Nanobody design against Moraxella prophage protein gpG

A glutamate, set in a helix crowded with acidic side chains, is the most distinctive residue of this site on the Mu-like prophage protein gpG from Moraxella. The binder was a 115-residue nanobody. All structures and outcomes described here were computed, and none was measured.

Target sequence: MTQITIDISNDLPLLQDNVETLTEKLGDLTPLMQAIGSLLEGSTRQRFLDKKAPDSTSWANLMPSTQTQKGNNNILVKSGDLISSITNHADKYSVTVGTPETYGVYHQFGTDKMTARPFLGLSDDDKEEIYELINEILMDD

Starting nanobody: QVQLVESGGGLVQAGGSLRLSCAASGFTFRIFIIYWYRQAPGKEREWVAAIWAVGGKTEYADSVKGRFTISRDNAKNTVYLQMNSLKPEDTAVYYCYVNRDGDYWGQGTQVTVSA

Predicted starting complex, target first:
Amino acid sequence: MTQITIDISNDLPLLQDNVETLTEKLGDLTPLMQAIGSLLEGSTRQRFLDKKAPDSTSWANLMPSTQTQKGNNNILVKSGDLISSITNHADKYSVTVGTPETYGVYHQFGTDKMTARPFLGLSDDDKEEIYELINEILMDD
Amino acid sequence: QVQLVESGGGLVQAGGSLRLSCAASGFTFRIFIIYWYRQAPGKEREWVAAIWAVGGKTEYADSVKGRFTISRDNAKNTVYLQMNSLKPEDTAVYYCYVNRDGDYWGQGTQVTVSA
């Protein structure tokens, strides 16, 4: 399983600072964490459409300029399986986003013969969208 | 208890328009991304459009970009798909979908576009 885990105490300080208020409005944090999981799945899938890493670096800029393309073409065809396999699981204080596909580790980290094409990560855009969601809940009556 | 109910499908001539609705209940609708998918006979279910909870962000499959518009009304817990310039290739059952610690699908609404 290739995955990332986002923990509110380490990764989302705005959420951590407002736990009591958010819990009062929602009953518990699990629905919010589930919504964050869904958001991160969406942004992860979008990275395949955009062909960009979580830090916004283009996958084209990560390719070696002198490498042959034969192996890369076969690997790109398998990206459809990765996109369809992206899933999340959330509990009260964390959310995990990942893929059970074995190719995921090679896509994310690369190999000696294949340049990494990262897709899993908590980007600055992801944090901004999560904080907008949190602020919407906090401002709701 | 998550429930999604699509409506608004029907028979329309090519070039025409339809507006689909998806009424949601049993979850905190306004904080989730909502998706439209479709499935043509003999084909796999394919993604059509998505609308984010905040900021009005929308995304579309290339095949419908410029013709379809997804929107939401959080006060009514409803997502819409406005479909313009319809083609026979758009003939399918249309489903709304949410991922909330699992996959939740509506029952679907049939759209048929005649030549």
């Amino acid at each position: 399983m290739t995955q990332i885990t986002i923990d509110i105490s380490n990764d989302l300080p705005l959420l951590q600072d407002n736990v009591e208020t958010l819990t009062e409005k929602l009953g518990d944090l699990t629905p919010l964490m589930q919504a964050i999981g869904s958001l991160l799945e969406g942004s992860t899938r979008q990275r395949f459409l955009d062909k960009k890493a979580p830090d916004s670096t283009s996958w084209a800029n990560l390719m070696p300029s002198t490498q042959t393309q034969k192996g890369n073409n076969n690997i790109l065809v398998k990206s459809g399986d990765l996109i369809s396999s992206i899933t999340n699981h959330a509990d009260k204080y964390s959310v995990t986003v990942g893929t059970p596909e074995t190719y995921g580790v090679y896509h994310q980290f690369g190999t000696d013969k294949m340049t990494a094409r990262p897709f899993l990560g908590l980007s600055d855009d992801d944090k901004e969208e999560i904080y907008e969601l949190i602020n919407e809940i906090l401002m709701d009556d | 208890q998550v429930q999604l109910v699509e409506s608004g499908g029907g028979l329309v001539q090519a070039g025409g328009s339809l507006r689909l609705s998806c009424a949601a209940s049993g979850f905190t609708f306004r904080i989730f991304i909502i998706y439209w998918y479709r499935q043509a006979p003999g084909k796999e279910r394919e993604w059509v459009a998505a609308i984010w909870a905040v900021g009005g962000k929308t995304e579309y499959a290339d095949s419908v970009k410029g013709r379809f518009t997804i929107s939401r009304d959080n006060a009514k817990n409803t997502v819409y798909l406005q479909m313009n310039s319809l083609k026979p290739e758009d003939t399918a059952v249309y489903y709304c979908y949410v991922n909330r610690d699992g996959d939740y699908w509506g029952q679907g609404t049939q759209v048929t576009v005649s030549a």

Numbering is sequential along each chain and follows no antibody scheme. Every replacement was made in the nanobody, on the current lead. The first lead was the starting design, which could not be placed reliably on the target.

Trial 1. With D101R in CDR3, predicted affinity fell. Neither the aspartate nor the arginine version had a dependable pose, so contacts could not explain the effect of reversing this charge.

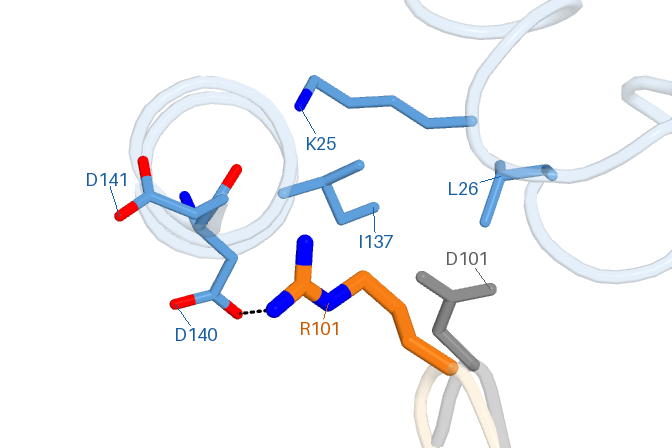
D101R near target Lys25, Leu26, Ile137 and Asp140, with the old binder laid onto the new pose, the old side chain gray, the new one orange and target residues blue. These views use one predicted model apiece and draw its polar contacts as dashes; the text goes by what most predictions agree on, which may be fewer bonds.

Trial 2. D101I also lowered predicted affinity. A branched hydrocarbon in place of the acid left the binding position just as uncertain, and the starting design remained the lead.

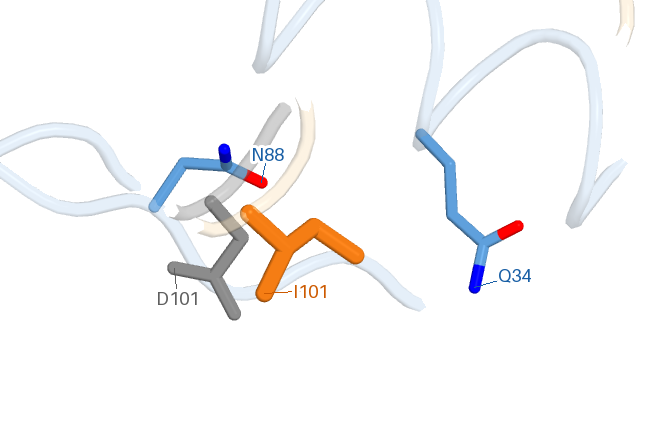
D101I near target Gln34 and Asn88, with the old binder laid onto the new pose.

Trial 3. W52R in CDR2 and R100S in CDR3 raised predicted affinity sharply. A defined pose emerged, in which binder Arg52 lay against target Glu129 and formed a salt bridge with it, while binder Ser100 grazed target Gln34. Arginine plausibly suited the acidic helix better than tryptophan, although the replacements were not tested separately. Both were carried forward.

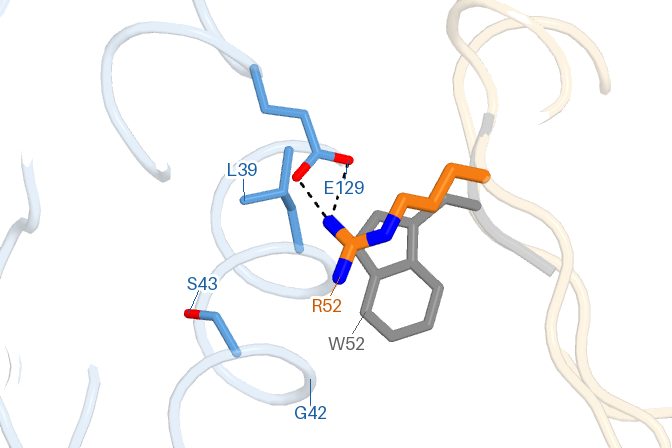
W52R with target Leu39, Gly42, Ser43 and Glu129.

Trial 4. F32L in CDR1, together with S100K, brought a large fall in predicted affinity. Binder Phe32 had rested on target Gln34 and Ala35, and the variant had no reliable pose. Losing the flat ring, lengthening residue 100, or both may have been responsible.

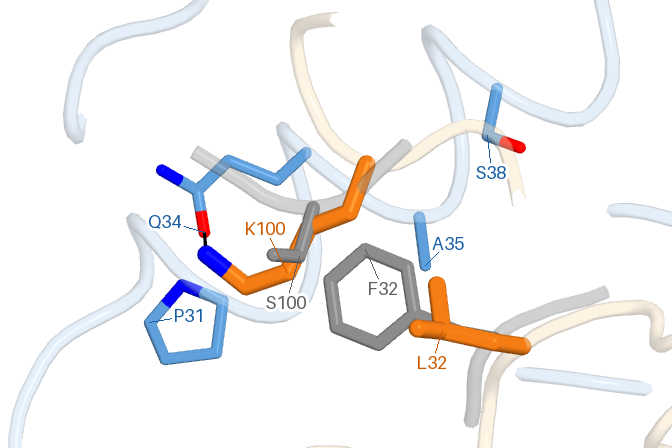
F32L and S100K with target Pro31, Gln34, Ala35 and Ser38.

Trial 5. After N99Y and S100D in CDR3, predicted affinity dropped steeply and the pose became uncertain. Binder Asn99 had packed on target Ser38, hydrogen bonding to it through the backbone and also to Glu41. A bulky ring there, or an added acid facing an acidic target, could have disturbed this arrangement.

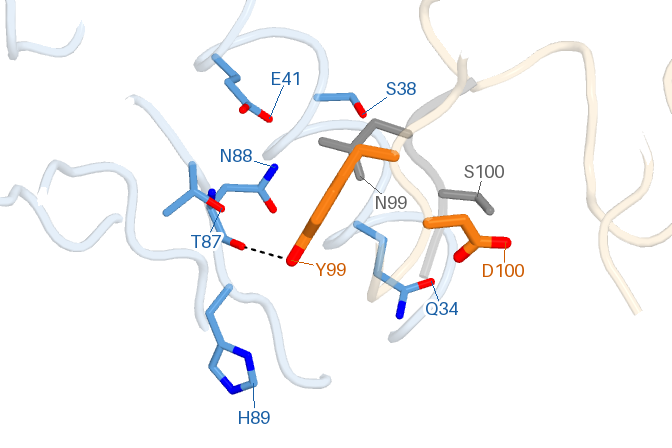
N99Y and S100D with target Gln34, Ser38, Glu41 and Asn88.

Trial 6. Combining V54I, D101V and D103S cut predicted affinity heavily and left no trustworthy pose. Binder Val54 in CDR2 had nestled against target Glu132, Leu133 and Glu136, whereas Asp101 only brushed Gln34 and Asp103 made no lasting contact. Isoleucine may have crowded the helix, but the CDR3 changes could also have contributed.

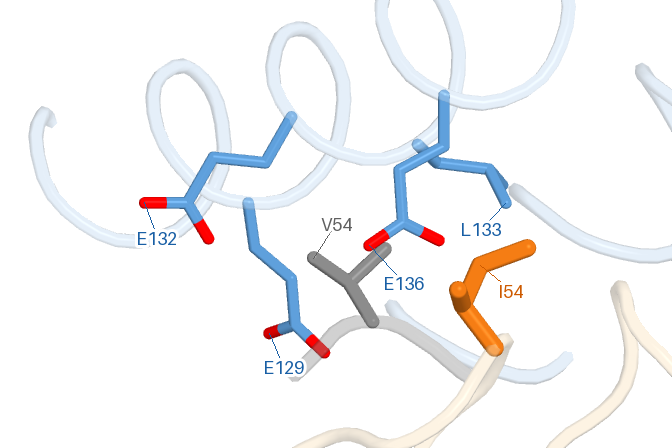
V54I with target Glu129, Glu132, Leu133 and Glu136, the variant laid onto the earlier design's pose.

Trial 7. D101Y alone caused a large fall in predicted affinity, and the pose was no longer dependable. The aspartate's faint contact with target Gln34 hardly accounted for this. The aromatic ring may have been difficult to accommodate in the loop.

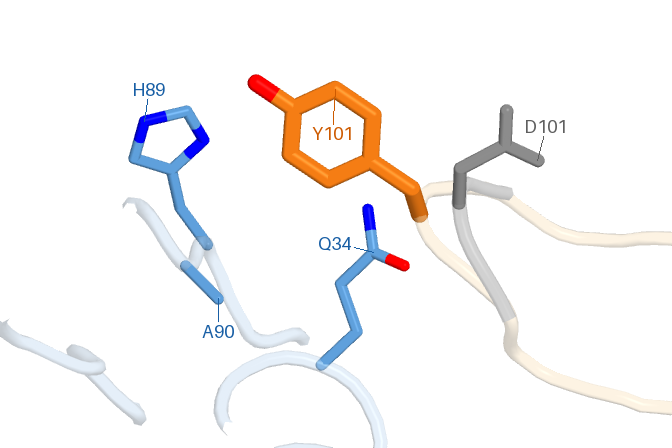
D101Y with target Gln34, His89 and Ala90.

Trial 8. With A53L in CDR2, predicted affinity declined. The alanine had lightly touched target Leu133 and Glu136, and the leucine kept only a marginal contact with Glu136. The extra bulk gained no packing and may have shifted the loop.

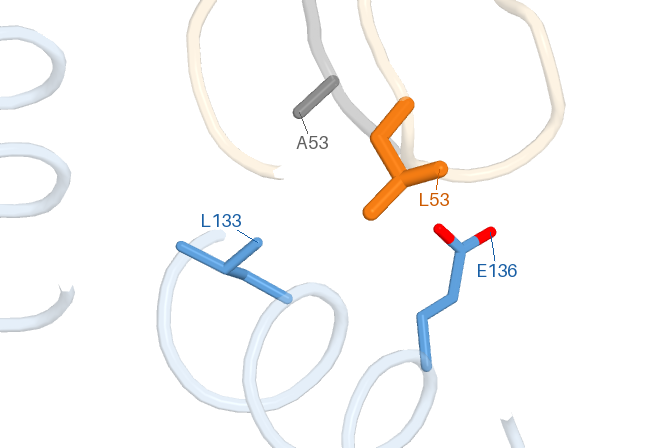
A53L with target Leu133 and Glu136.

Trial 9. F32I sent predicted affinity far down. The packing of binder Phe32 on target Gln34 and Ala35 gave way to an uncertain pose. Because this replacement stood alone, it suggested that hydrophobicity was not enough and that the ring's shape mattered against this helix.

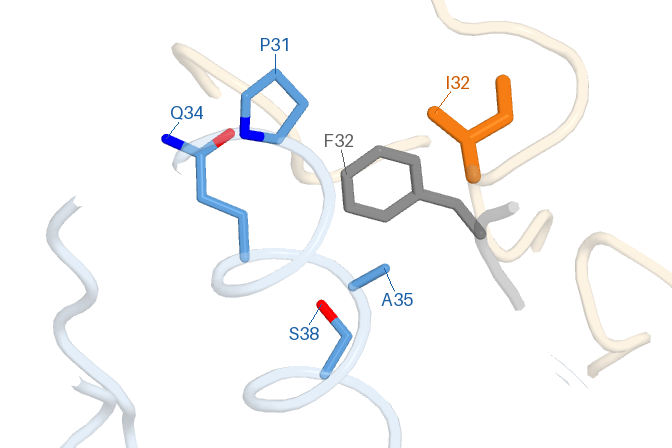
F32I with target Pro31, Gln34, Ala35 and Ser38.

Trial 10. F32R, Y35N and R52V together produced a steep fall in predicted affinity, with no reliable pose. They removed the ring on target Gln34 and Ala35, a tyrosine that skimmed Gly42, and the salt bridge to Glu129. Their individual costs could not be separated.

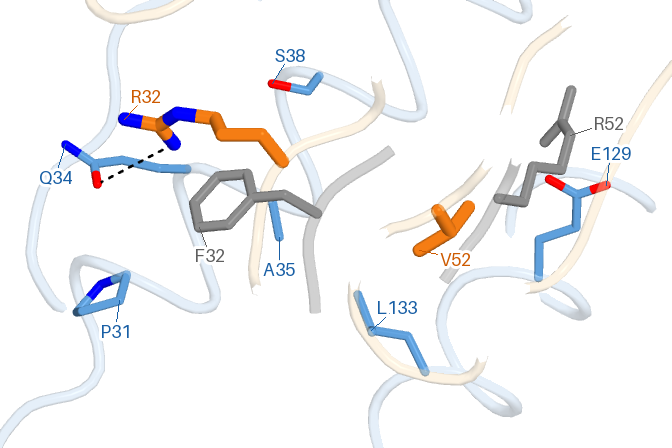
F32R and R52V with target Gln34, Ala35, Glu129 and Leu133.

Trial 11. With T28I, E59Q and N99L, predicted affinity rose. In CDR1, Ile28 packed on target Leu26 and Pro31, where threonine had only grazed the proline. In CDR2, Gln59 hydrogen bonded to target Gln46, whereas glutamate had lacked a steady partner. Leu99 kept the packing and backbone hydrogen bond at target Ser38 and exchanged the hydrogen bond to Glu41 for packing. Binder Lys57 lost its salt bridge to target Glu132, but better nonpolar contact may have outweighed that. The replacements entered the lead as a set.

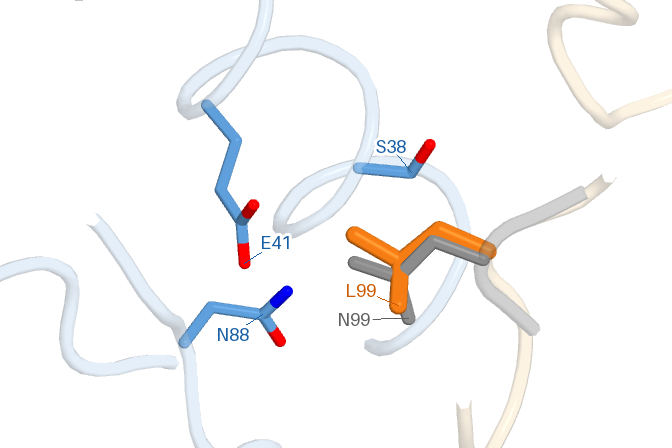
N99L with target Ser38, Glu41 and Asn88.

Trial 12. R52K, G55H and L99Y lowered predicted affinity greatly. Binder Lys52 preserved the salt bridge to target Glu129, and His55 brushed Glu132 and Glu136, where glycine had made no steady contact. Tyr99 still packed on target Glu41 and gained hydrogen bonds to Thr87 and the Asn88 backbone, but lost its hold on Ser38. That loss was one possible cause.

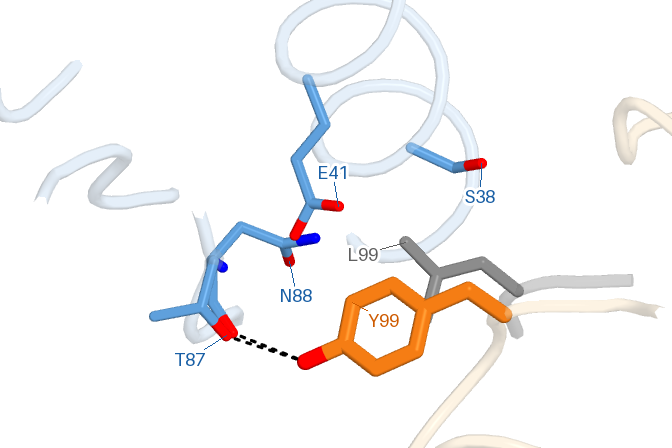
L99Y with target Ser38, Glu41, Thr87 and Asn88.

Trial 13. Y35S with S100R led to a large drop in predicted affinity. Binder Ser35 lost the tyrosine's light contacts with target Ser38 and Gly42, while Arg100 packed more fully on Gln34 than serine had. These modest changes did not explain so large a fall.

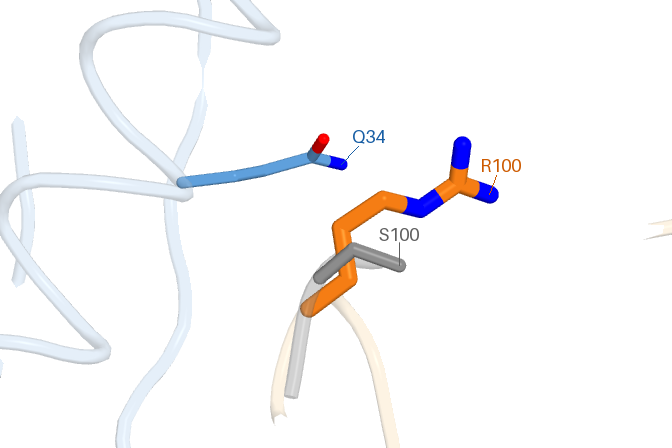
S100R with target Gln34.

Trial 14. D103E left predicted affinity essentially unchanged. Neither acid made steady contact with the target at this CDR3 position, and the current lead kept its aspartate.

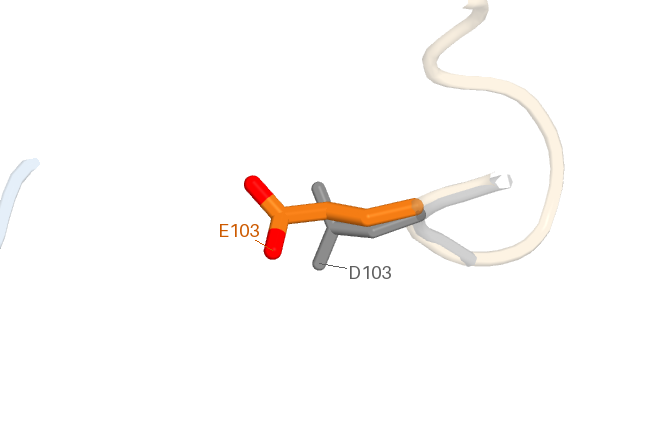
D103E, with no target residue close enough to be drawn.

Trial 15. I33R in CDR1 gave a large rise in predicted affinity. The arginine kept the isoleucine's packing on target Leu39 and added a salt bridge to Glu129. Binder Arg52 and Lys57 also gained salt bridges to target Asp125, although Gln59 lost its hydrogen bond to Gln46. Arginine probably fitted because its hydrocarbon stem could cover the leucine while its charged tip reached the acidic helix. This variant became the current lead.

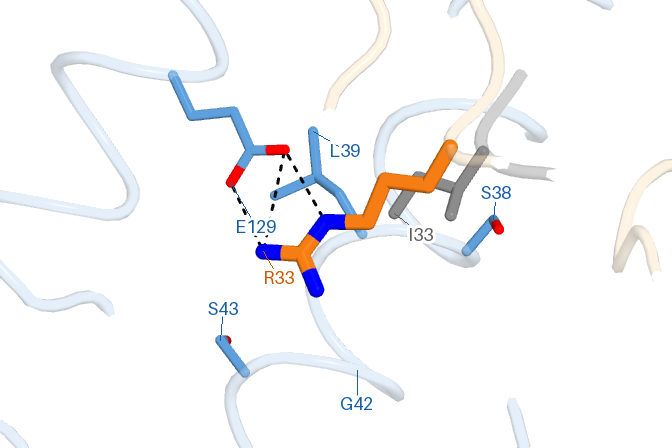
I33R with target Ser38, Leu39, Ser43 and Glu129.

Trial 16. With D101G, predicted affinity held about level. Glycine grazed target Gln34 as aspartate had, suggesting that the acidic side chain contributed little to this pose. The replacement was not kept.

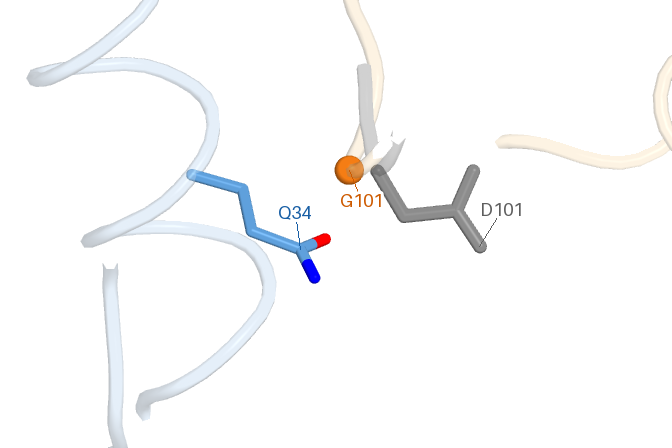
D101G with target Gln34.

Trial 17. A53L and K57R together reduced predicted affinity. Binder Leu53 packed on target Glu132 and Leu133, where alanine had just touched Leu133, and Arg57 kept the salt bridge to Asp125 while adding Glu128. However, binder Val54 lost its packing on Glu132 and Glu136. The leucine may have displaced its neighbor, consistent with its poor showing alone in trial 8.

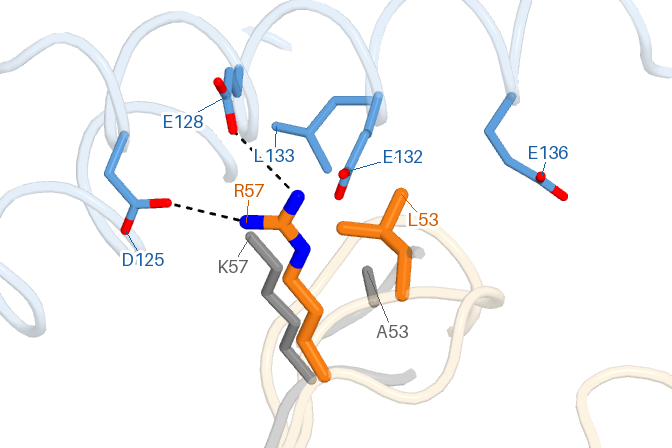
K57R and A53L with target Asp125, Glu128, Glu132, Leu133 and Glu136.

The best design overall came from trial 15 and carried T28I, I33R, W52R, E59Q, N99L and R100S. Its predicted affinity was far above that of the start, and its interface was modelled with confidence.

Final nanobody: QVQLVESGGGLVQAGGSLRLSCAASGFIFRIFRIYWYRQAPGKEREWVAAIRAVGGKTQYADSVKGRFTISRDNAKNTVYLQMNSLKPEDTAVYYCYVLSDGDYWGQGTQVTVSA

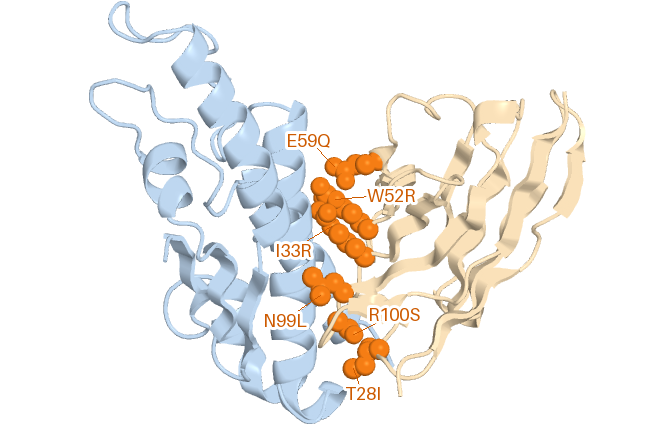
The whole final complex, with the target pale blue, the binder pale orange and side chains that differ from the start as orange spheres.

The predictions favored positive charge facing the target's acidic residues: binder Arg33 and Arg52 at Glu129, Arg52 and Lys57 at Asp125, and Arg30 at Asp140. Arg33, which also covered target Leu39, had the clearest individual support.

They also favored well-fitted nonpolar side chains. Binder Phe32 lay on target Gln34, Ala35 and Ser38, Ile28 on Pro31, Ile31 on Pro31, Ala35 and Ile137, and Val54 on Glu132, Leu133 and Glu136. Leu99 packed on target Ser38 and Glu41 while keeping its backbone hydrogen bond to Ser38.

The predictions disfavored giving up the ring at binder position 32, enlarging Ala53 to leucine, and placing large side chains at 101. Tyrosine at 99, loss of Tyr35 and charged replacements of Ser100 also fared poorly, though only in combination with other changes. Added contacts did not raise predicted affinity when they came at the expense of packing at target Ser38 or along the acidic helix.